Mutating a minibinder against a Gigaspora margarita kinase

The target was a calmodulin-dependent protein kinase from the fungus Gigaspora margarita, or possibly just one domain of it. The site was a largely helical surface, rich in tyrosines, with aliphatic and polar side chains among them.

The target sequence was: MSEDDLRRDCNNQLTKQSDMNISLSDNVAKITAFNQIDLNNSDRIFWFGYCYEHGIDVEKDEHKAFDYYQQSANMNNSEGMYQVGHCYYLGIGVKMDKYKAFEYYQKSANEGNSNGIYKTAICYYFKIGVKEDYKKYKYWIEK

The starting minibinder, 65 residues long, was: MSRALRGFARQAAFPFLLQARRLPPDASDEELRRAAREFLRDYDPDIPPELLEELVRELIRRVRS

Predicted complex (target, then binder):
């Protein structure tokens, strides 16, 4: 099995695990209605972004994924903030911008998001969108 | 291990498991560590060198548990 086949198979299995009983269109709407909108609007919008990024019940569309993540982040969802930073860092649905990546990673980290905390630390270590600062790296990576 | 590192390791563990299944069943601990190290460098090229061995150990722990 080639490396590309393994990478493809791994992504498919991760997508299936993270989307146990939810599809973007009907299942998300059904689950939120049935559970009386247990997810707030920012979580639901984040989930739409996730589905478009990974092609869950929709054709994969990185521009739509970024737009939904940005909306979720604007509503103070910390996972949305992390994903916006990630999109800026890798150029997913948006032009790469390491300064905006750091900005959004830091916002996510300040809300206690573990991925945001990790990436904020990494930014201080590798000078990604911010001046290298080993003391701040240690502070964030040890949280 | 910090919350940041546990989160990273949890996210990386499944794709590493899929890749590690290609190793022979009698692969040594050194071979498994080398595979984890190579996996991590491909998975995320921005891992500080000082964290690499801790992450390698945690990946192996998760795969063997």
């Amino acid at each position: 099995m080639s490396e590309d086949d393994l990478r493809r198979d791994c992504n498919n299995q991760l997508t299936k695990q993270s989307d146990m009983n939810i599809s973007l269109s009907d299942n998300v709407a059904k689950i939120t209605a049935f559970n009386q909108i247990d997810l707030n609007n920012s979580d639901r919008i984040f989930w739409f972004g996730y589905c478009y990024e990974h092609g869950i019940d929709v054709e994969k569309d990185e521009h739509k994924a970024f737009d939904y993540y940005q909306q979720s982040a604007n509503m103070n969802n910390s996972e949305g903030m992390y994903q916006v930073g990630h999109c800026y860092y890798l150029g997913i649905g948006v032009k790469m911008d390491k300064y905006k990546a750091f900005e959004y990673y830091q916002k996510s980290a300040n809300e206690g998001n573990s991925n945001g905390i990790y990436k904020t630390a990494i930014c201080y270590y590798f000078k990604i969108g911010v001046k290298e600062d080993y003391k701040k790296y240690k502070y964030w990576i040890e949280k | 291990m910090s919350r940041a590192l546990r989160g990273f390791a949890r996210q990386a563990a499944f794709p590493f498991l899929l890749q590690a299944r290609r190793l022979p069943p009698d692969a040594s601990d050194e071979e498994l560590r080398r595979a984890a190290r190579e996996f991590l460098r491909d998975y995320d090229p921005d891992i500080p060198p000082e964290l690499l061995e801790e992450l390698v150990r945690e990946l192996i722990r998760r795969v063997r548990s």

Nothing here was measured: the structures were models, and every verdict on binding came from a computed assessment of the interface.

In the starting model, the binder's first helix lay against target I117, Y118 and I141. The loop leading into its third helix met target Y89, K119, I122, Y125 and F126, and the beginning of that helix reached target Y134 and Y137. Each mutant was made from the running best, initially the starting design, and compared with it. All mutations were in the binder.

The first mutant combined S2T, R3M and E50F. S2 had hydrogen-bonded to the backbone of target I141 and rested on E142, R3 had bonded to the target backbone at G112 and K143, and E50 had both packed against and hydrogen-bonded to target Y134 and Y137. The result was a predicted loss, and the binder could not be placed with confidence. Methionine and phenylalanine could not reproduce those side-chain hydrogen bonds, a plausible cost, though no one mutation could be blamed.

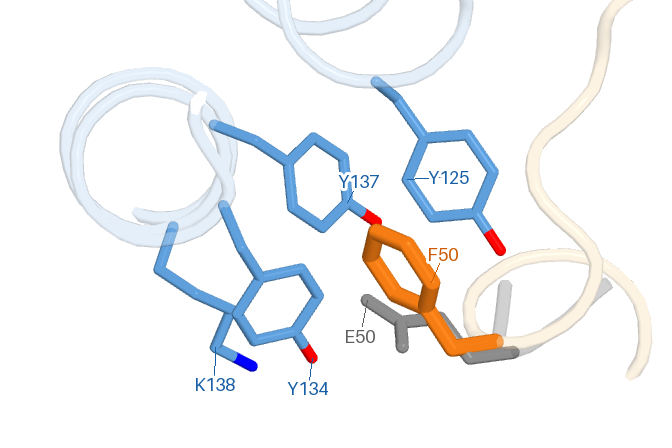
E50F laid onto the earlier pose near target Y125, Y134 and Y137, with the old side chain gray, the new one orange and target residues blue. The close-ups each come from a single predicted structure, whose polar contacts are dashed; the text counts only contacts that most of the models share.

Next came A4K with F14Y. Binder A4 had sat against target I117 and Y118, and F14 against target L14. The pair was computed to be unfavorable and gave no reliable pose. A long, charged lysine may have been a poor fit where a methyl group had met hydrophobic surface, although the added hydroxyl at position 14 could also have mattered.

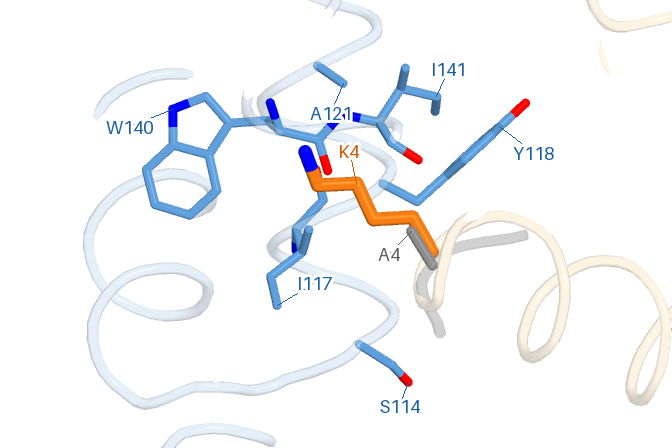
A4K laid onto the earlier pose, with target I117, Y118, W140 and I141.

S2G and A4M altered the serine bonded to the target I141 backbone and the same alanine beside target I117 and Y118. Together they were predicted to impair binding, leaving the binder's position uncertain. Glycine removed a hydroxyl and would have loosened the terminus, while methionine, like lysine, may have needed more room than position 4 offered.

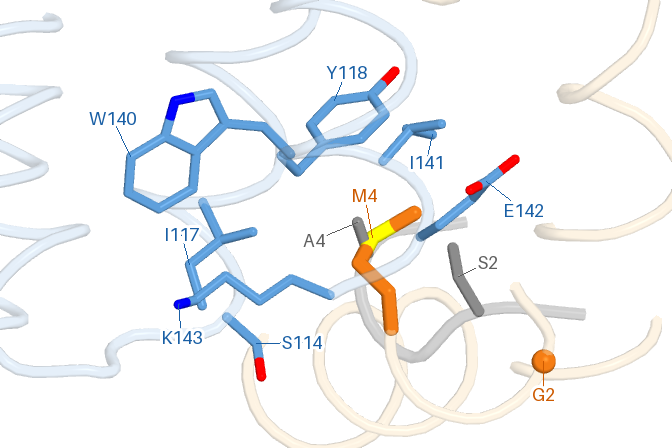
A4M and S2G near target I117, Y118, I141 and E142.

D46M and E50L replaced two acids with hydrophobic residues. D46 had hydrogen-bonded to target Y89 and leaned on F126, while E50 had engaged target Y134 and Y137. This mutant was predicted to bind more weakly, and no dependable complex emerged. Carboxylates are good acceptors for tyrosine hydroxyls, and greasier side chains presumably did not make up for them.

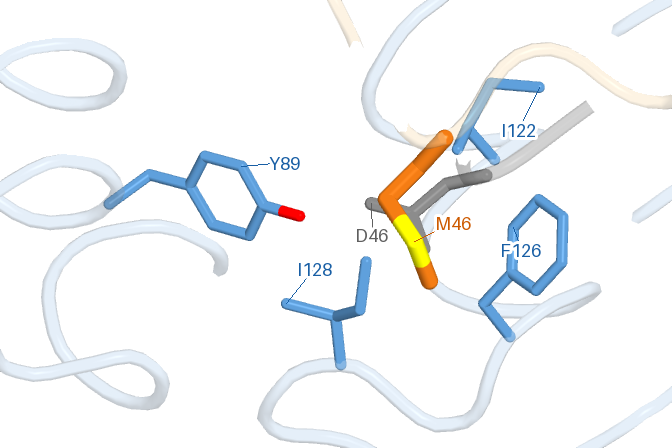
D46M beside target Y89, I122, F126 and I128.

L5E, F8Y and I47M all lay around target Y118. Binder L5 and F8 had packed against that ring, with L5 also reaching target I141, and I47 had only grazed target Y118 and F126. The combination was predicted to be damaging. With three changes and no trustworthy pose, the contacts could not say why.

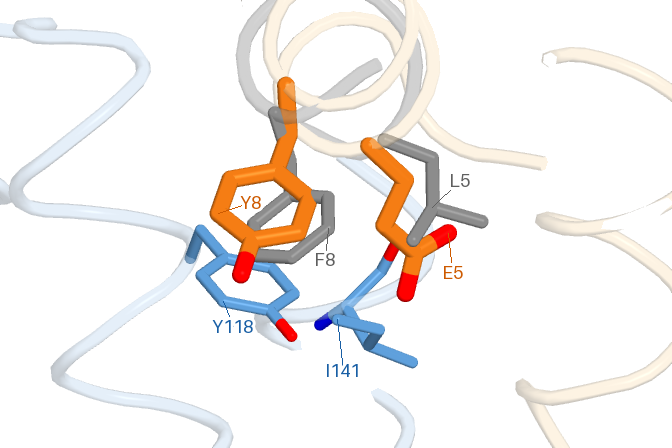
F8Y and L5E laid onto the earlier pose, with target Y118 and I141.

L51W, on its own, enlarged a third-helix leucine that had touched target I141. It brought a predicted loss, and the model did not settle on a placement. The indole may have been too bulky for the space between that helix and the target.

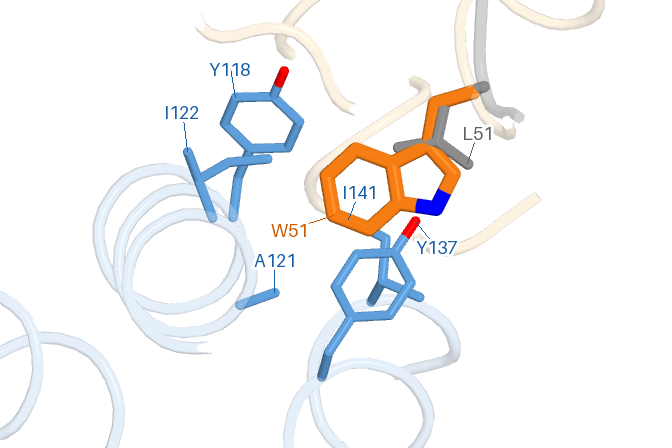
L51W laid onto the earlier pose among target Y118, I122, Y137 and I141.

R3D reversed the charge of the arginine that had bonded to the target backbone at G112 and K143. It was predicted to be tolerated, with no real change, and was not kept. D3 retained the backbone-to-backbone bond with target K143 and used its own backbone to bond to target S114. Elsewhere, binder Q11 gained a hydrogen bond to target Y82, and E50 stopped packing against target Y134. The arginine side chain appeared dispensable, perhaps because the main chain did much of the work.

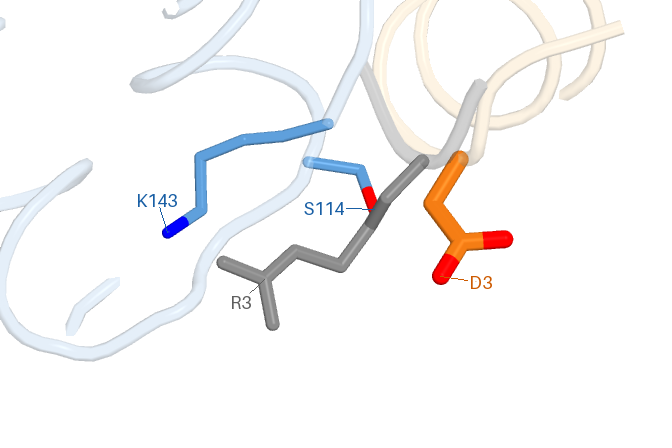
R3D near target S114 and K143, with the old binder laid onto the new pose.

F8Y was then paired with P15T. F8 had lain against target Y118, and P15 had made no steady contact with the target. The pair produced a predicted gain and became the running best. Y8 stayed on target Y118, T15 brushed target L14, Y50 and H54, and the binder shifted. Binder D44 and P45 picked up target Y89 and L17 met target L14, while L5 left target I141 and E50 left target Y134. Removing a proline, which lacks the amide hydrogen a helix normally uses, may have let the first helix seat differently, but neither mutation was tested alone.

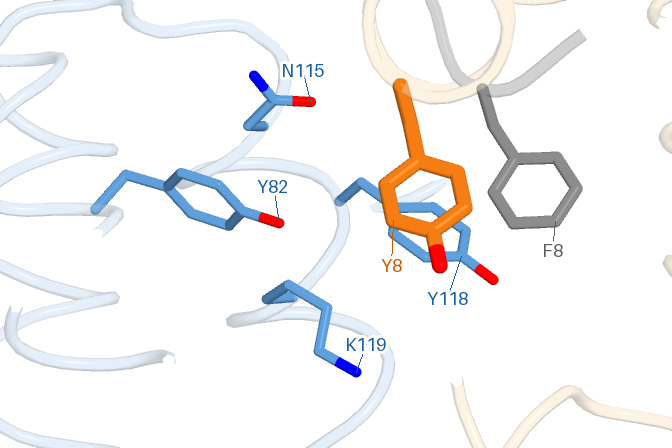
F8Y with target Y82, N115, Y118 and K119.

On this background, D46I and P48L changed the loop. D46 had hydrogen-bonded to target Y89 through both backbone and side chain and packed against Y89, F126 and I128. P48 had nestled among target I122, Y125, F126 and Y137. The predicted loss was large, with no credible pose. Losing the aspartate's hydrogen bond, the proline's rigid shape, or both probably disturbed a closely fitted loop.

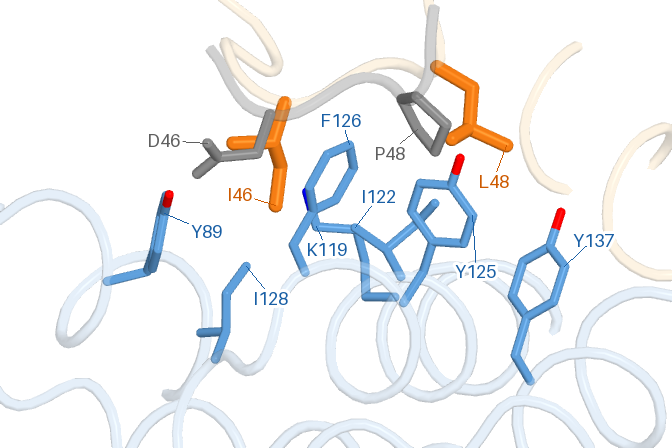
P48L and D46I with target Y89, I122, Y125, F126 and I128.

L17W put a large aromatic in place of the leucine touching target L14. Predicted binding was about the same, so the leucine stayed. The pose shifted and W17 lay against target L24 instead, apparently trading one hydrophobic contact for another of similar worth.

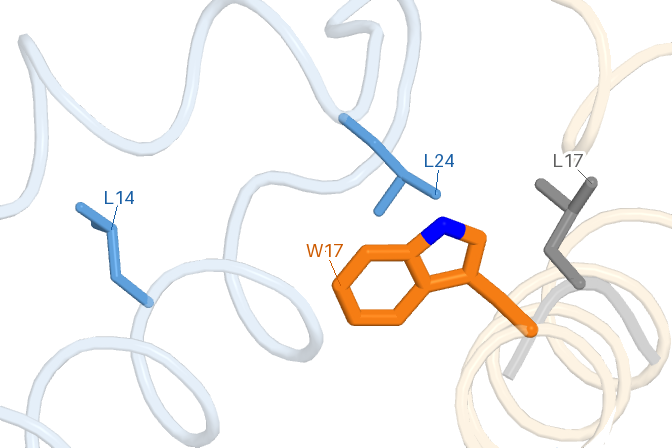
L17W with target L14 and L24.

Y8D and D44E changed the tyrosine resting on target Y118 and the aspartate that had hydrogen-bonded to target Y89 and formed a salt bridge with K119. This was computed to be strongly unfavorable, and the binding geometry became unreliable. Aspartate at position 8 could hardly have replaced an aromatic face, and glutamate at 44, despite keeping the charge, may have been too long for its partners.

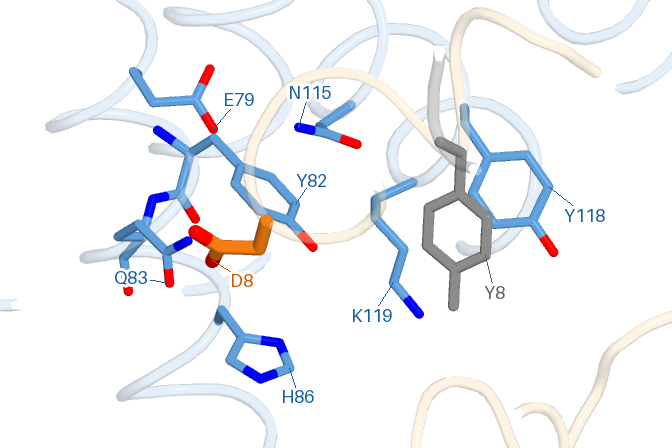
Y8D laid onto the earlier pose near target Y82, N115, Y118 and K119.

Y8V, P48K and L51A came together. Y8 had packed against target Y118, P48 against target I122, Y125, F126 and Y137, and L51 against target I141. The mutant was predicted to bind far more weakly and had no well-defined placement. Shrinking two side chains while putting a charge into a hydrophobic patch likely cost packing in several places.

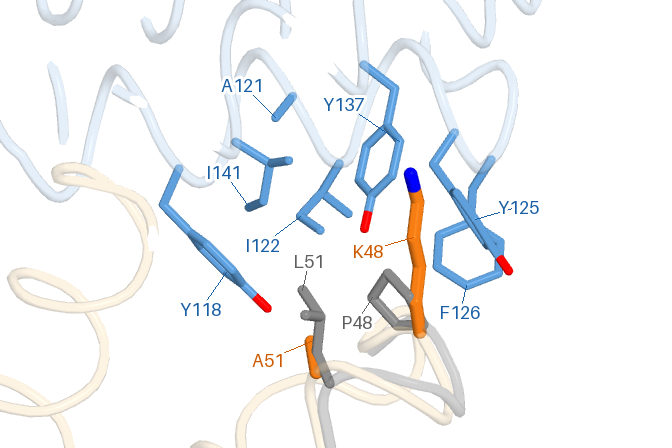
P48K and L51A laid onto the earlier pose, with target I122, Y125, F126, Y137 and I141.

Q11Y replaced a first-helix glutamine that had hydrogen-bonded to target N115. This single mutation was predicted to improve binding and was carried forward. Y11 packed against target F46, Y82, Q83 and N115 and hydrogen-bonded to Q83. The backbone of binder Y43 also gained a bond to target H86, while L17 lost target L14 and E50 its packing on target Y125. Tyrosine seemed to suit this mixed pocket by offering a ring to the aromatic residues while still being able to hydrogen-bond.

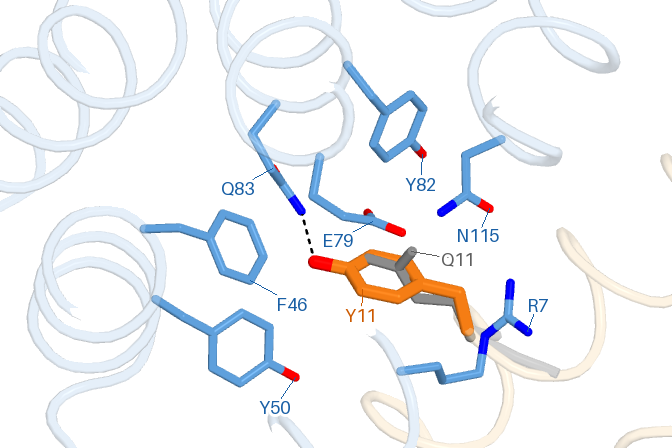
Q11Y among target F46, Y82, Q83 and N115.

S2T, I47M and L55M followed. S2 had still been bonded to the target I141 backbone and resting on E142, whereas I47 had only skimmed target Y118 and F126, and L55 had skimmed Y118. They were predicted to be severely damaging, and no convincing complex formed. The light contacts did not explain so large an effect; the methionines may have upset the binder's own packing.

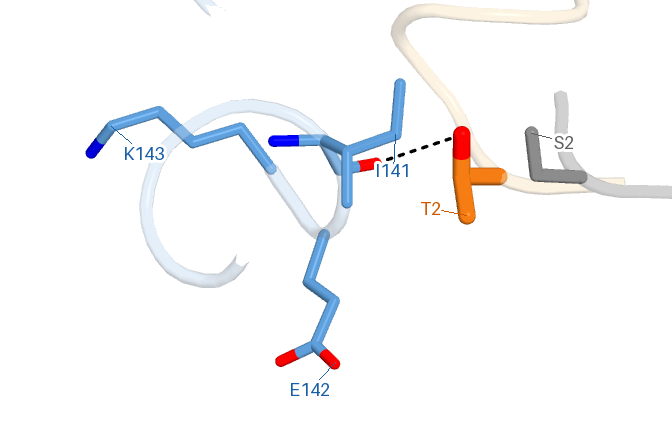
S2T beside target I141, E142 and K143.

Another mutant carried S2Q, R3L and L18V. S2 had held target I141 and E142, R3 had been in only glancing contact with target S114 and K143, and L18 had rested on target Y50. A large predicted loss followed, again without a secure pose. Glutamine may have overshot the serine's hydrogen bond, and valine, shorter than leucine and less comfortable in a helix, may have fallen short of target Y50.

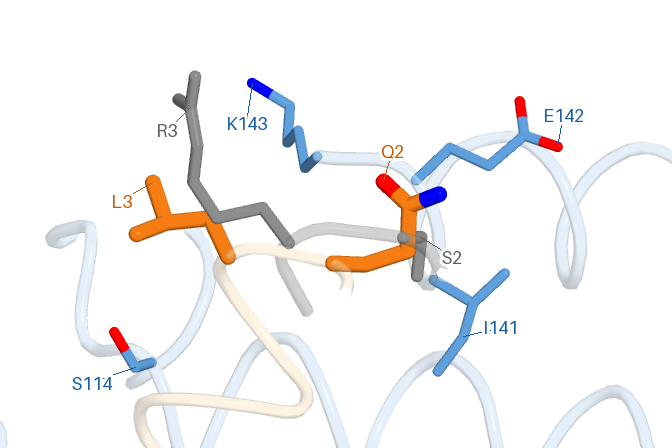
S2Q and R3L near target S114, I141, E142 and K143.

G7N added a side chain where the first helix had passed lightly over target S114 and N115. It was predicted to impair binding greatly. N7 did pack against target S114 and hydrogen-bond to it, but the pose shifted, and binder Y11 lost its packing on target F46 and Y82 and its bond to Q83. Glycine had probably allowed the close approach that seated Y11, and a new local hydrogen bond was poor compensation.

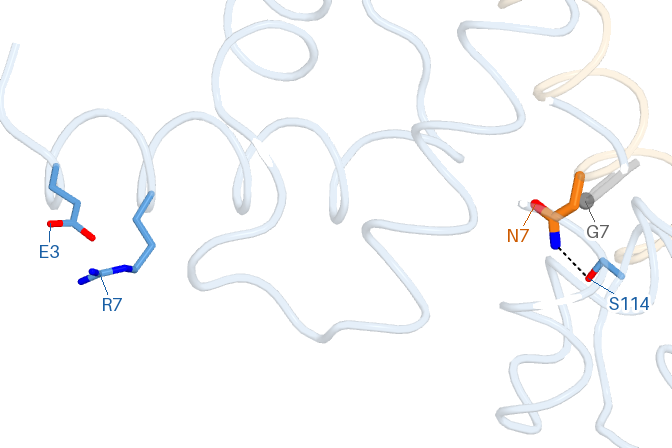
G7N with target E3, R7 and S114.

S2T, L5E and L51F were then combined. S2 had contacted target I141 and E142, L5 target Y118, and L51 target I141. The mutant was predicted to bind more tightly and became the running best. T2 kept the bond to the target I141 backbone and now packed against that residue, E5 lay along target Y118 and I141, and F51 moved onto Y118. Binder A4 gained packing on target Y118 and Y8 on target K119, while E50 lost a hydrogen bond to target Y125. Phenylalanine may have supplied a ring that fitted where tryptophan had been too large. Still, S2T and L5E had each appeared in unfavorable combinations on earlier backgrounds, so context may have mattered, and the gain belonged to the three together.

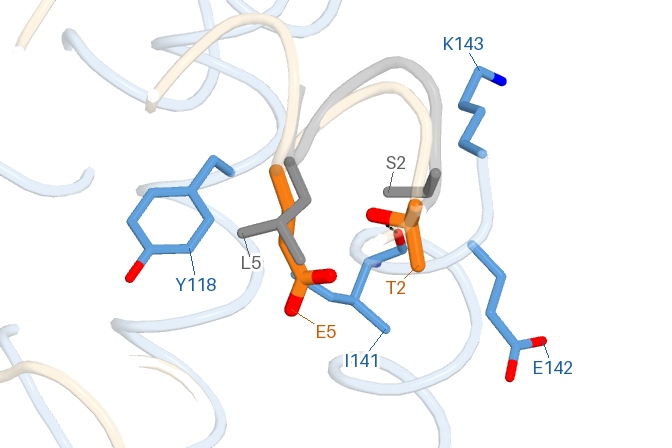
S2T and L5E with target Y118, I141, E142 and K143.

R62E reversed a charge on the third helix, at a residue with no lasting target contact. The change was computed to be neutral and was not retained. E62 likewise made no steady contact, which probably explained the indifference.

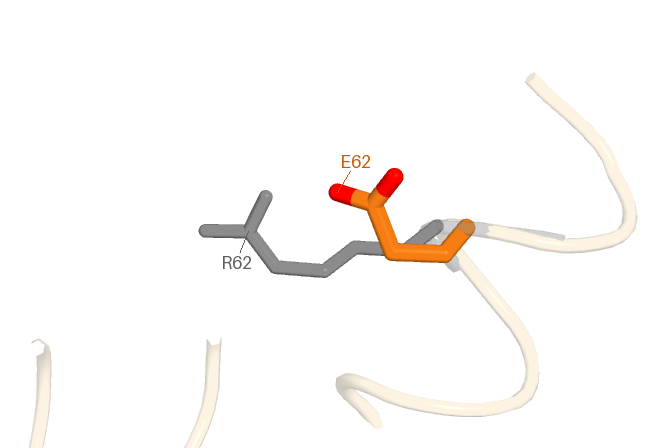
R62E, with no target residue close enough to be drawn.

Q19A trimmed a glutamine that had hydrogen-bonded to target H54. It was predicted to be tolerated, without advantage, and the running best stood. A19 had no stable contact with the target, suggesting that the bond had been worth little, as is common where water can take a partner's place.

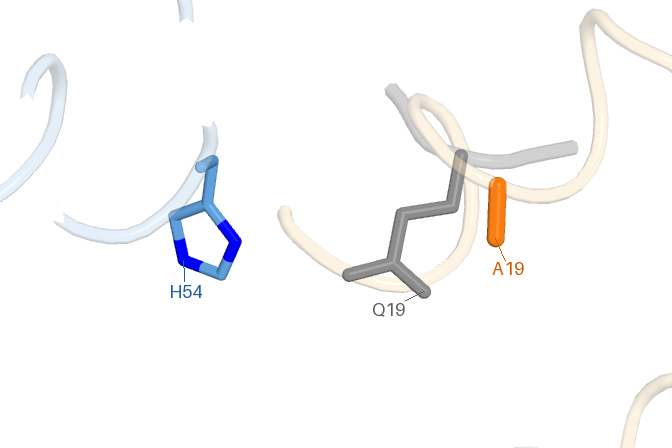
Q19A beside target H54.

The best design overall thus carried S2T, L5E, F8Y, Q11Y, P15T and L51F. It had a confidently modelled interface and was predicted to bind far more tightly than the start.

Its sequence was: MTRAERGYARYAAFTFLLQARRLPPDASDEELRRAAREFLRDYDPDIPPEFLEELVRELIRRVRS

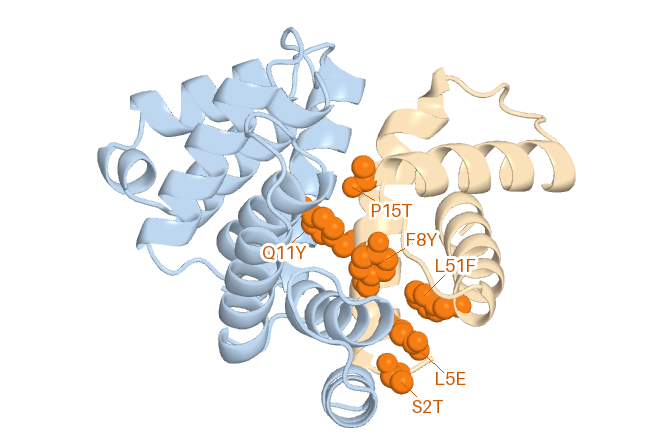
The whole final complex, with the target pale blue, the binder pale orange and side chains that differ from the start as orange spheres.

The predictions favored a binder that surrounded target Y118, with a small alanine at position 4, aromatic rings at 8 and 51, and a side chain at 5 long enough to lie along it. The clearest single gain was tyrosine at 11, in the pocket of target F46, Y82, Q83 and N115, apparently helped by glycine at 7. Threonine at 15 and leucine at 18 met target Y50 in the final model, as did F14, and a small hydroxyl residue at 2 held the target I141 backbone. In the loop, the favored designs kept aspartates at 44 and 46 for target Y89, with D44 also pairing with K119, and proline at 48 against target I122, Y125 and F126, although these were only tested in combinations.

The substitutions made singly at binder positions 3, 17, 19 and 62 mattered little. What the predictions argued against was asparagine at 7, tryptophan at 51 and, less certainly because they came with other mutations, long side chains at 4, loss of the ring at 8, replacement of the proline at 48, and a hydrophobic residue in place of the aspartate at 46.